Recognition of a PadR family regulator by an antibody Fv

The surface that the antibody covered on its target, a bacterial PadR family transcriptional regulator, comprised one face of a helix and the neighbouring strands and loops. Every structure and binding outcome described here was computed, not measured.

Target sequence: MKIENTKAQMRKGVLEYCILSILKEEDAYVAEILEKLKDAKLLVVEGTIYPLLTRLKNAGLLGYRWEESTSGPPRKYYGLTETGRIFLTELSGTWEDLKNAVNIVTTPKTKKS

Starting antibody: VH: QVQLVQSGAEVKKPGSSVKVSCKASGGSFRKSIFSWVRQAPGQGLEWMGWIILLLGKTNYAQKFQGRVIITADESSNTAYMELNSLKSEDTAVYYCAKRKLPTTLYENLDENIQREIWGQGTMVTVSS VL: DIVLTQTPLSLPVSLGDQASISCRSSQSINESDGDSFLHWYLQKPGQSPKLLIYKISNRVSGVPDRFSGSGSGTDFTLKISRVEAEDLGVYFCSQVDALPRLTFGAGTKLELK

Computed backbone of the complex, before any changes:
Amino acid sequence: MKIENTKAQMRKGVLEYCILSILKEEDAYVAEILEKLKDAKLLVVEGTIYPLLTRLKNAGLLGYRWEESTSGPPRKYYGLTETGRIFLTELSGTWEDLKNAVNIVTTPKTKKS
Amino acid sequence: QVQLVQSGAEVKKPGSSVKVSCKASGGSFRKSIFSWVRQAPGQGLEWMGWIILLLGKTNYAQKFQGRVIITADESSNTAYMELNSLKSEDTAVYYCAKRKLPTTLYENLDENIQREIWGQGTMVTVSS
Amino acid sequence: DIVLTQTPLSLPVSLGDQASISCRSSQSINESDGDSFLHWYLQKPGQSPKLLIYKISNRVSGVPDRFSGSGSGTDFTLKISRVEAEDLGVYFCSQVDALPRLTFGAGTKLELK
Repeated sequence: MKIENTKAQMRKGVLEYCILSILKEEDAYVAEILEKLKDAKLLVVEGTIYPLLTRLKNAGLLGYRWEESTSGPPRKYYGLTETGRIFLTELSGTWEDLKNAVNIVTTPKTKKS
Repeated sequence: QVQLVQSGAEVKKPGSSVKVSCKASGGSFRKSIFSWVRQAPGQGLEWMGWIILLLGKTNYAQKFQGRVIITADESSNTAYMELNSLKSEDTAVYYCAKRKLPTTLYENLDENIQREIWGQGTMVTVSS
Repeated sequence: DIVLTQTPLSLPVSLGDQASISCRSSQSINESDGDSFLHWYLQKPGQSPKLLIYKISNRVSGVPDRFSGSGSGTDFTLKISRVEAEDLGVYFCSQVDALPRLTFGAGTKLELK
């Protein structure tokens, strides 16, 4: 088992939550989403992010519109749908519960006696 | 034309259960939020809960948590509300209401809010 | 939990009068996008409630312009500039929070003197 495969699997479960959270704050191009993930030390390549965006779009949680560009072809400008906002609210609670559970299990107990 | 047609009036004994149906005609069933609201005689409106099929999610008002079950059947385009452990204060008209949820940025939330529709109501009488 | 308080509970009028109905929330009604999901319904005797005004001030298509909604924060008002017979019934304010959960005011009965 390669450590990099395990790391990728650990990130996969939270990347969708991160993408939705970014779009809750403001609409964004893919490059801006990748930049925000990079700034948080969650470096994600385009080959990884496009399948996640497609899955979230097909689920109706986010969408995009085409934006004209003065310096190139039109770009996809992503945003959160109302359905996505509702989902994100529920997912935030789930994330807090998971975070707390993992912390409890993985934190060494104080030595007694 | 989109309509919601609810099941007929029911008379129930205390301690029993009732299941009210709400059949939708036209429109997108799966991409909708269905809410259940009741109104006791001479009283105001009381939200009970909703179901969002696309998300596989229900949400219940705290007052009804543990007694209400909201479900939906896509094959029949019908939403259901089941209320258990009935009491005399559950005597009310029970309404379903529906609107579409935006699942793209091209769908206008304001238009979907305006297109909210209500069923005709179902009188449920709980008496011994 | 948000509580909506309507005043008055009963509003006797003559046809042609101006009518004003107040809805006060226990908490400020603001959403992340600046939208406030405060709505007004009219219920005529023997009928289901019908949406009249949405998001504070927007009339549903087909609602006469004699109806107007206003307000912000915790104080909201529905006004009818000249009451007609078809306007009689019970008016409810409602709000939808981020979950989304609904709350209704107790209602205001608009009736002839």

Numbering is sequential along each chain, not by an antibody scheme. Initially, heavy-chain Ile52, Leu55 and Leu101 and light-chain Pro100 gathered around Ile86 on the target helix. Heavy-chain CDR-H3 also paired its Arg99 with target Glu82 and laid its Leu105 across the strands. Each variant was made from the best design so far, the incumbent.

Heavy-chain I52F/K57L altered CDR-H2, where the isoleucine rested on target Ile86 and the lysine grazed Glu90. Predicted binding surpassed that of the starting design, and the variant became the incumbent. The phenylalanine lay against target Thr83 and the leucine against Glu90, suggesting better nonpolar coverage of the helix, although neither substitution was tested alone.

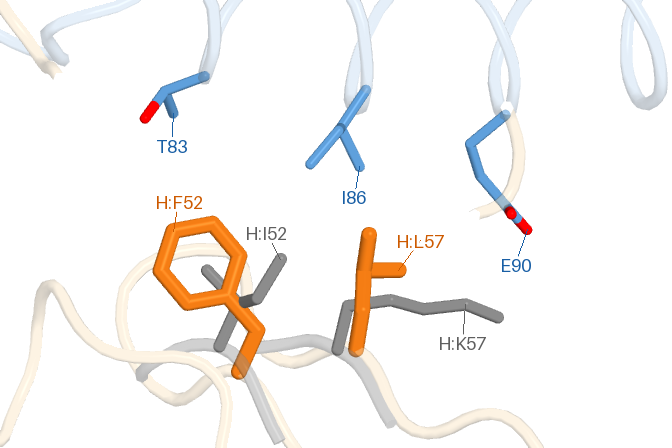
Heavy-chain I52F/K57L, with old side chains in gray, new ones in orange, and target Thr83, Ile86 and Glu90 in blue. In every panel, a dashed line is a polar contact in that particular model; the text follows the consensus of the predictions, so the two can differ.

Heavy-chain L105Y accompanied light-chain A98Y. The leucine had covered target Gly63, Tyr64, Gly79 and Thr81, while the alanine brushed Thr89. For this pair, computed binding was far lower, and the incumbent stood. Heavy-chain Tyr105 hydrogen-bonded to target Asp27 and Arg65 but left Thr81; light-chain Tyr98 gained nothing, and light-chain Pro100 lost target Ile86. The added bulk may have unsettled the fit.

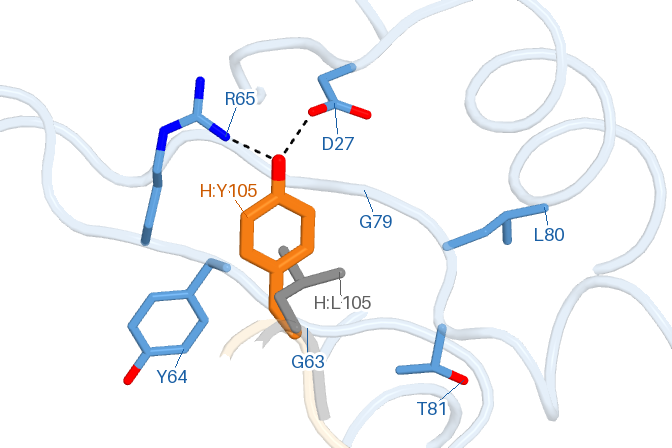
Heavy-chain L105Y among target Asp27, Gly63, Tyr64, Arg65, Gly79 and Thr81.

Heavy-chain I33L/F52L/L54Q replaced the phenylalanine on target Thr83, an isoleucine skimming Ile86, and a leucine skimming Ala59 and Thr83. These substitutions disfavored modelled binding and were dropped. Although the glutamine hydrogen-bonded to the backbone of target Ala59, neither new leucine held a steady contact, so lost packing probably outweighed the polar gain.

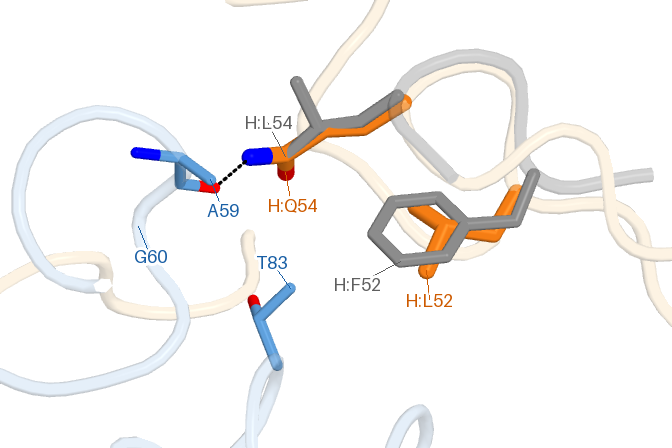
Heavy-chain F52L/L54Q beside target Ala59, Gly60 and Thr83.

Heavy-chain F52V/L57R/L101F changed residues lying on target Thr83, Glu90 and Ile86, respectively. Predicted affinity worsened greatly, and the incumbent was kept. The antibody could not be placed reliably on the target, so no particular contact explained the loss.

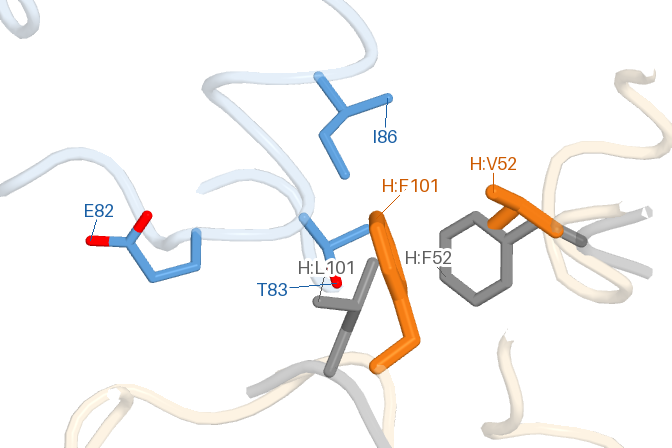
Heavy-chain F52V/L101F laid onto the earlier design's pose, with target Glu82, Thr83 and Ile86.

In heavy-chain L54H/L101I, the first leucine had lightly touched target Ala59 and Thr83, and the second had leaned on Ile86. The expected effect was stronger binding, and both substitutions were carried forward. The histidine hydrogen-bonded to the backbone of target Ala59, while the isoleucine spanned Glu82, Thr83 and Ile86. Heavy-chain Phe52 and Leu55 also gained packing against target Ile86. The hydrogen bond, a snugger fit of the β-branched side chain, or both could have been responsible.

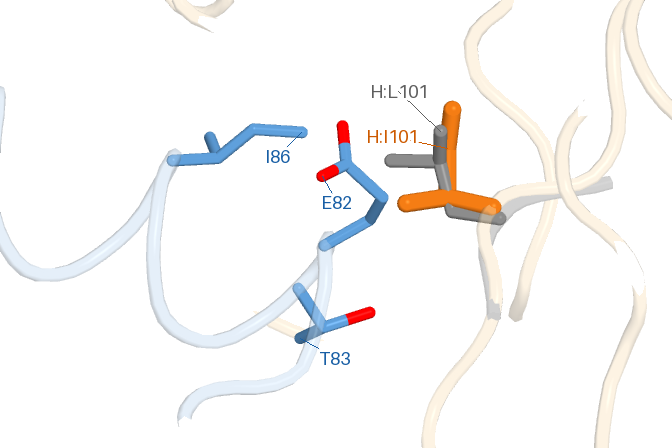
Heavy-chain L101I beside target Glu82, Thr83 and Ile86.

Heavy-chain L55F/I101E replaced the leucine on target Thr83, Ile86 and Phe87 and the isoleucine on Glu82, Thr83 and Ile86. Computed binding trailed far behind that of the incumbent, which remained. No trustworthy pose emerged. A carboxylate beside target Glu82 might have been repelled, and the larger ring might have crowded the helix.

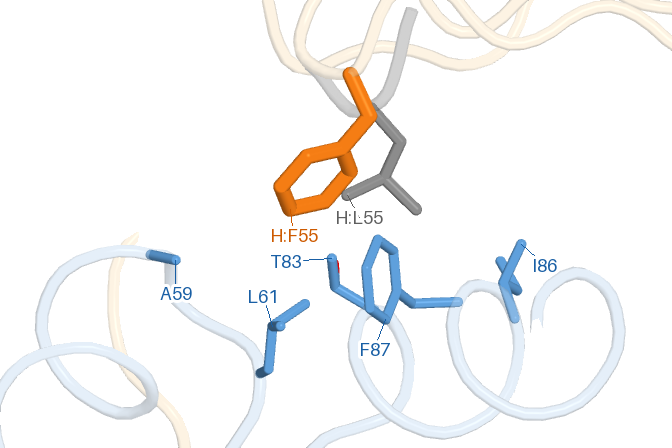
Heavy-chain L55F laid onto the earlier pose, with target Leu61, Thr83, Ile86 and Phe87.

Heavy-chain F52Q was paired with light-chain D33W in CDR-L1. The phenylalanine had contacted target Thr83 and Ile86, and the aspartate had just reached Lys24 and Arg85. Predicted binding was much lower for this variant, which was discarded. Its placement was uncertain, leaving the loss of aromatic packing or of a complementary charge as conjectures.

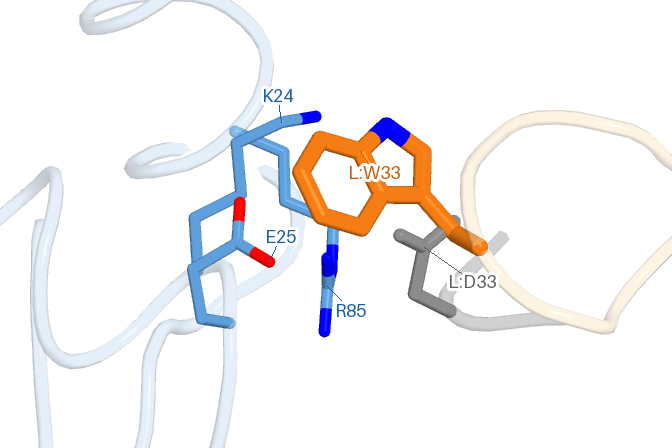
Light-chain D33W overlaid on the earlier pose, with target Lys24, Glu25 and Arg85.

Light-chain G34M/D35E changed a glycine without lasting target contact and an aspartate that brushed target Lys24. The pair strongly disfavored modelled binding and was not kept. No dependable complex was available to show why, though the loop may have needed glycine's flexibility or the shorter acid.

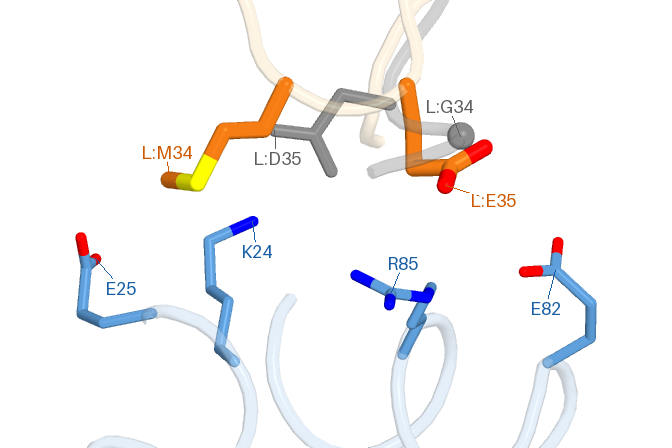
Light-chain G34M/D35E overlaid on the earlier pose, with target Lys24, Glu25, Glu82 and Arg85.

Heavy-chain L57P/I101A came with light-chain D33H. The leucine had met target Glu90, the isoleucine had covered Glu82, Thr83 and Ile86, and the aspartate had grazed Lys24 and Arg85. Computed affinity worsened sharply, leaving the incumbent in place. The binding geometry was unresolved; proline might have distorted CDR-H2, and alanine offered less surface for packing.

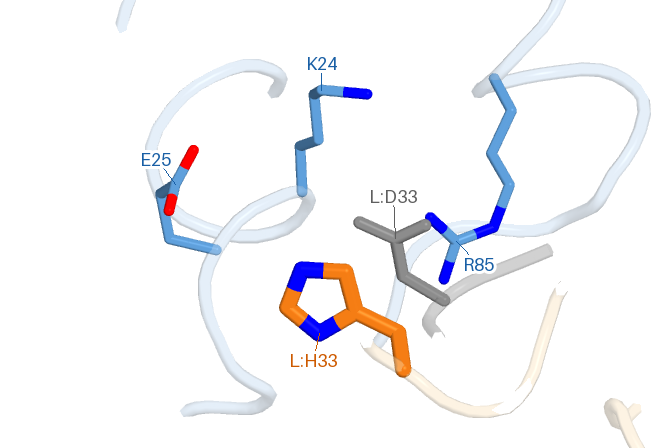
Light-chain D33H laid onto the earlier pose, with target Lys24, Glu25 and Arg85.

Heavy-chain R99K/P102A was combined with light-chain A98V. The arginine by then had no steady target contact, the proline rested on target Glu82 and hydrogen-bonded through its backbone to Thr83, and the light-chain alanine skimmed target Ile86. The predicted effect was stronger binding, and this variant became the incumbent. Heavy-chain Lys99 formed a salt bridge with target Glu82, and the heavy-chain Ala102 backbone bonded to target Glu82 and Thr83. Light-chain Val98 settled against target Thr89, and light-chain Asp35 gained a salt bridge with target Arg85. Better charge pairing plausibly contributed, but the credit belonged to the set.

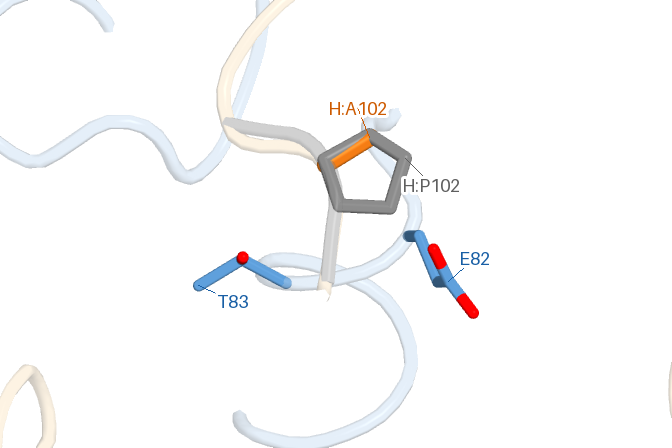
Heavy-chain P102A beside target Glu82 and Thr83.

Heavy-chain F52Q/L55I/L57Y altered the CDR-H2 side chains that together covered target Thr83, Ile86, Phe87 and Glu90. Modelled binding fell far short of that of the incumbent, which was retained. No reliable arrangement was found. Both variants carrying heavy-chain Gln52 had fared badly, consistent with a preference for a nonpolar ring, though neither isolated that change.

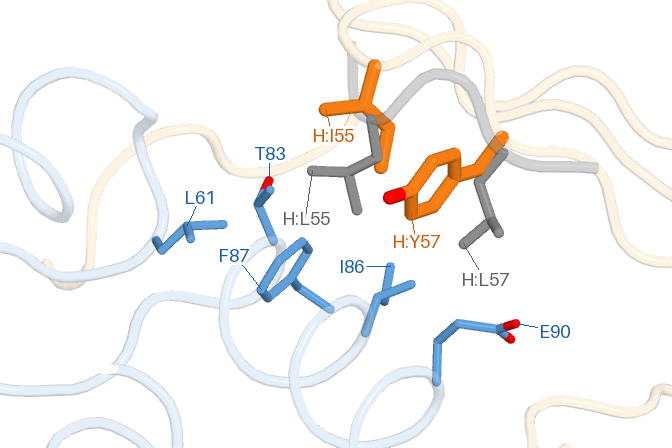
Heavy-chain L55I/L57Y overlaid on the earlier pose, with target Thr83, Ile86, Phe87 and Glu90.

Heavy-chain L55I/A102H exchanged the leucine on target Thr83, Ile86 and Phe87 and the alanine bonded to Glu82 and Thr83. For this variant, predicted binding was lower, and the incumbent stayed. The histidine preserved the backbone bonds, but the isoleucine reached only target Phe87. Heavy-chain Thr103 lost target Thr83, and light-chain Asp35 lost its salt bridge. Leucine's shape may have suited this patch better than its isomer's.

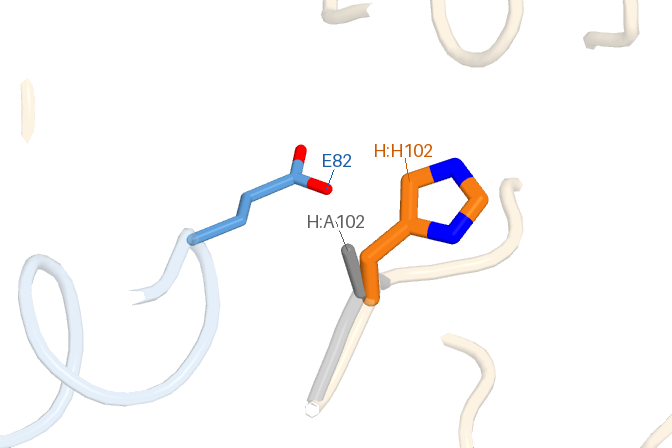
Heavy-chain A102H beside target Glu82.

Heavy-chain L105F/L109F replaced one leucine over the target strands and Thr81 and another against target Glu82. The substitutions heavily disfavored computed binding and were set aside. Heavy-chain Phe105 reached target Asp27 and Arg65 but left Thr81, as tyrosine had, while heavy-chain Phe109 scarcely met target Glu82. Rigid rings apparently fitted less well, even where they reached farther.

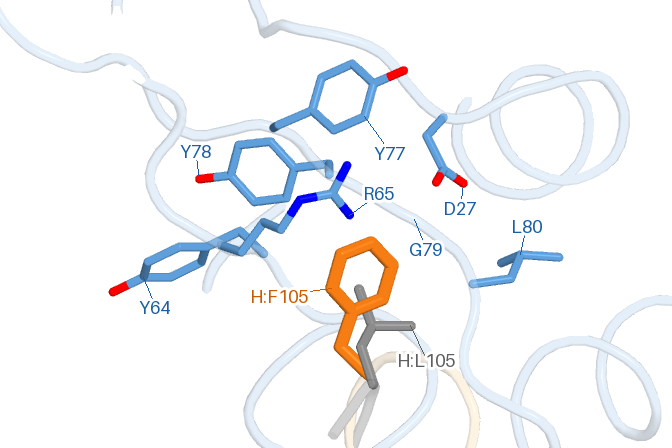
Heavy-chain L105F among target Asp27, Tyr64, Arg65 and Gly79.

In heavy-chain F52H/H54M/L109H, the original residues had respectively touched target Thr83, hydrogen-bonded to Ala59 and leaned on Glu82. Expected affinity worsened markedly, and the incumbent held. Heavy-chain His109 added a hydrogen bond to target Glu82, but heavy-chain His52 had no stable contact, and the methionine merely grazed target Ala59. The losses in CDR-H2 probably dominated.

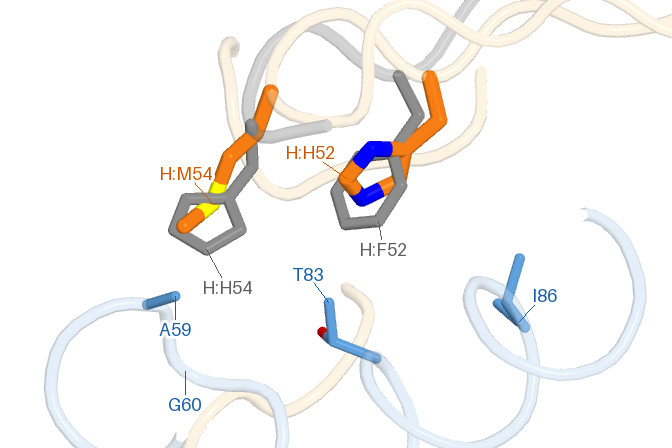
Heavy-chain F52H/H54M beside target Ala59, Gly60, Thr83 and Ile86.

Heavy-chain A102P/T104S replaced the alanine bonded to target Glu82 and Thr83 and a threonine that brushed Thr81. The predicted effect was much weaker binding, and neither substitution was adopted. The serine still brushed target Thr81. Proline, which lacks an amide hydrogen, kept the bonds to target Thr83 but not that to Glu82, and heavy-chain Lys99 lost its salt bridge. Weaker engagement of target Glu82 was a likely cause, although earlier incumbents had tolerated this proline and the serine may have contributed.

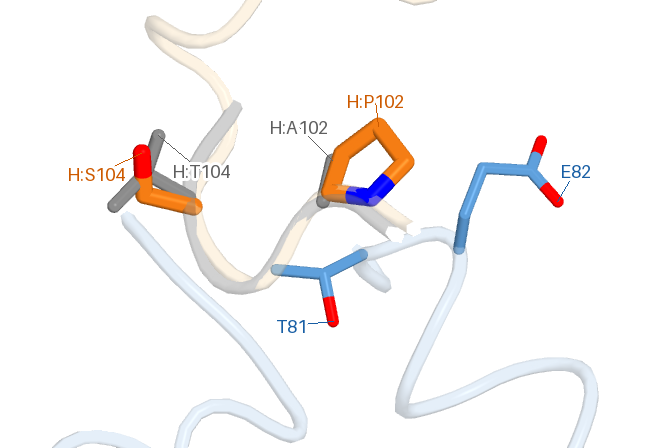
Heavy-chain A102P/T104S beside target Thr81 and Glu82.

The best design carried heavy-chain I52F/L54H/K57L/R99K/L101I/P102A and light-chain A98V, and was predicted to bind far better than the starting antibody.

Final antibody: VH: QVQLVQSGAEVKKPGSSVKVSCKASGGSFRKSIFSWVRQAPGQGLEWMGWIFLHLGLTNYAQKFQGRVIITADESSNTAYMELNSLKSEDTAVYYCAKKKIATTLYENLDENIQREIWGQGTMVTVSS VL: DIVLTQTPLSLPVSLGDQASISCRSSQSINESDGDSFLHWYLQKPGQSPKLLIYKISNRVSGVPDRFSGSGSGTDFTLKISRVEAEDLGVYFCSQVDVLPRLTFGAGTKLELK

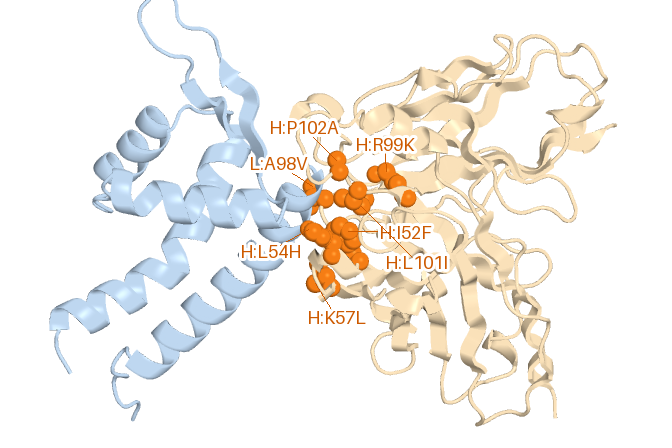
The final complex, with the target pale blue, the antibody pale orange, and side chains differing from the start as orange spheres.

The predictions favored a closely fitted nonpolar cover over the target helix from Thr83 to Glu90, supplied by heavy-chain Phe52, Leu55, Leu57 and Ile101 and light-chain Val98, Leu99 and Pro100. They also favored leucines at heavy-chain positions 105, over the strands, and 109, against target Glu82. The preferred polar partners were heavy-chain His54 for the target Ala59 backbone, heavy-chain Lys99 for target Glu82, the heavy-chain Ala102 backbone for target Glu82 and Thr83, and light-chain Asp35 for target Arg85. They disfavored variants with smaller or more polar residues at heavy-chain position 52, replacements for heavy-chain Leu55, aromatic rings at heavy-chain position 105, or bulkier residues in CDR-L1. Because substitutions always came in groups, each single-position preference remained an inference.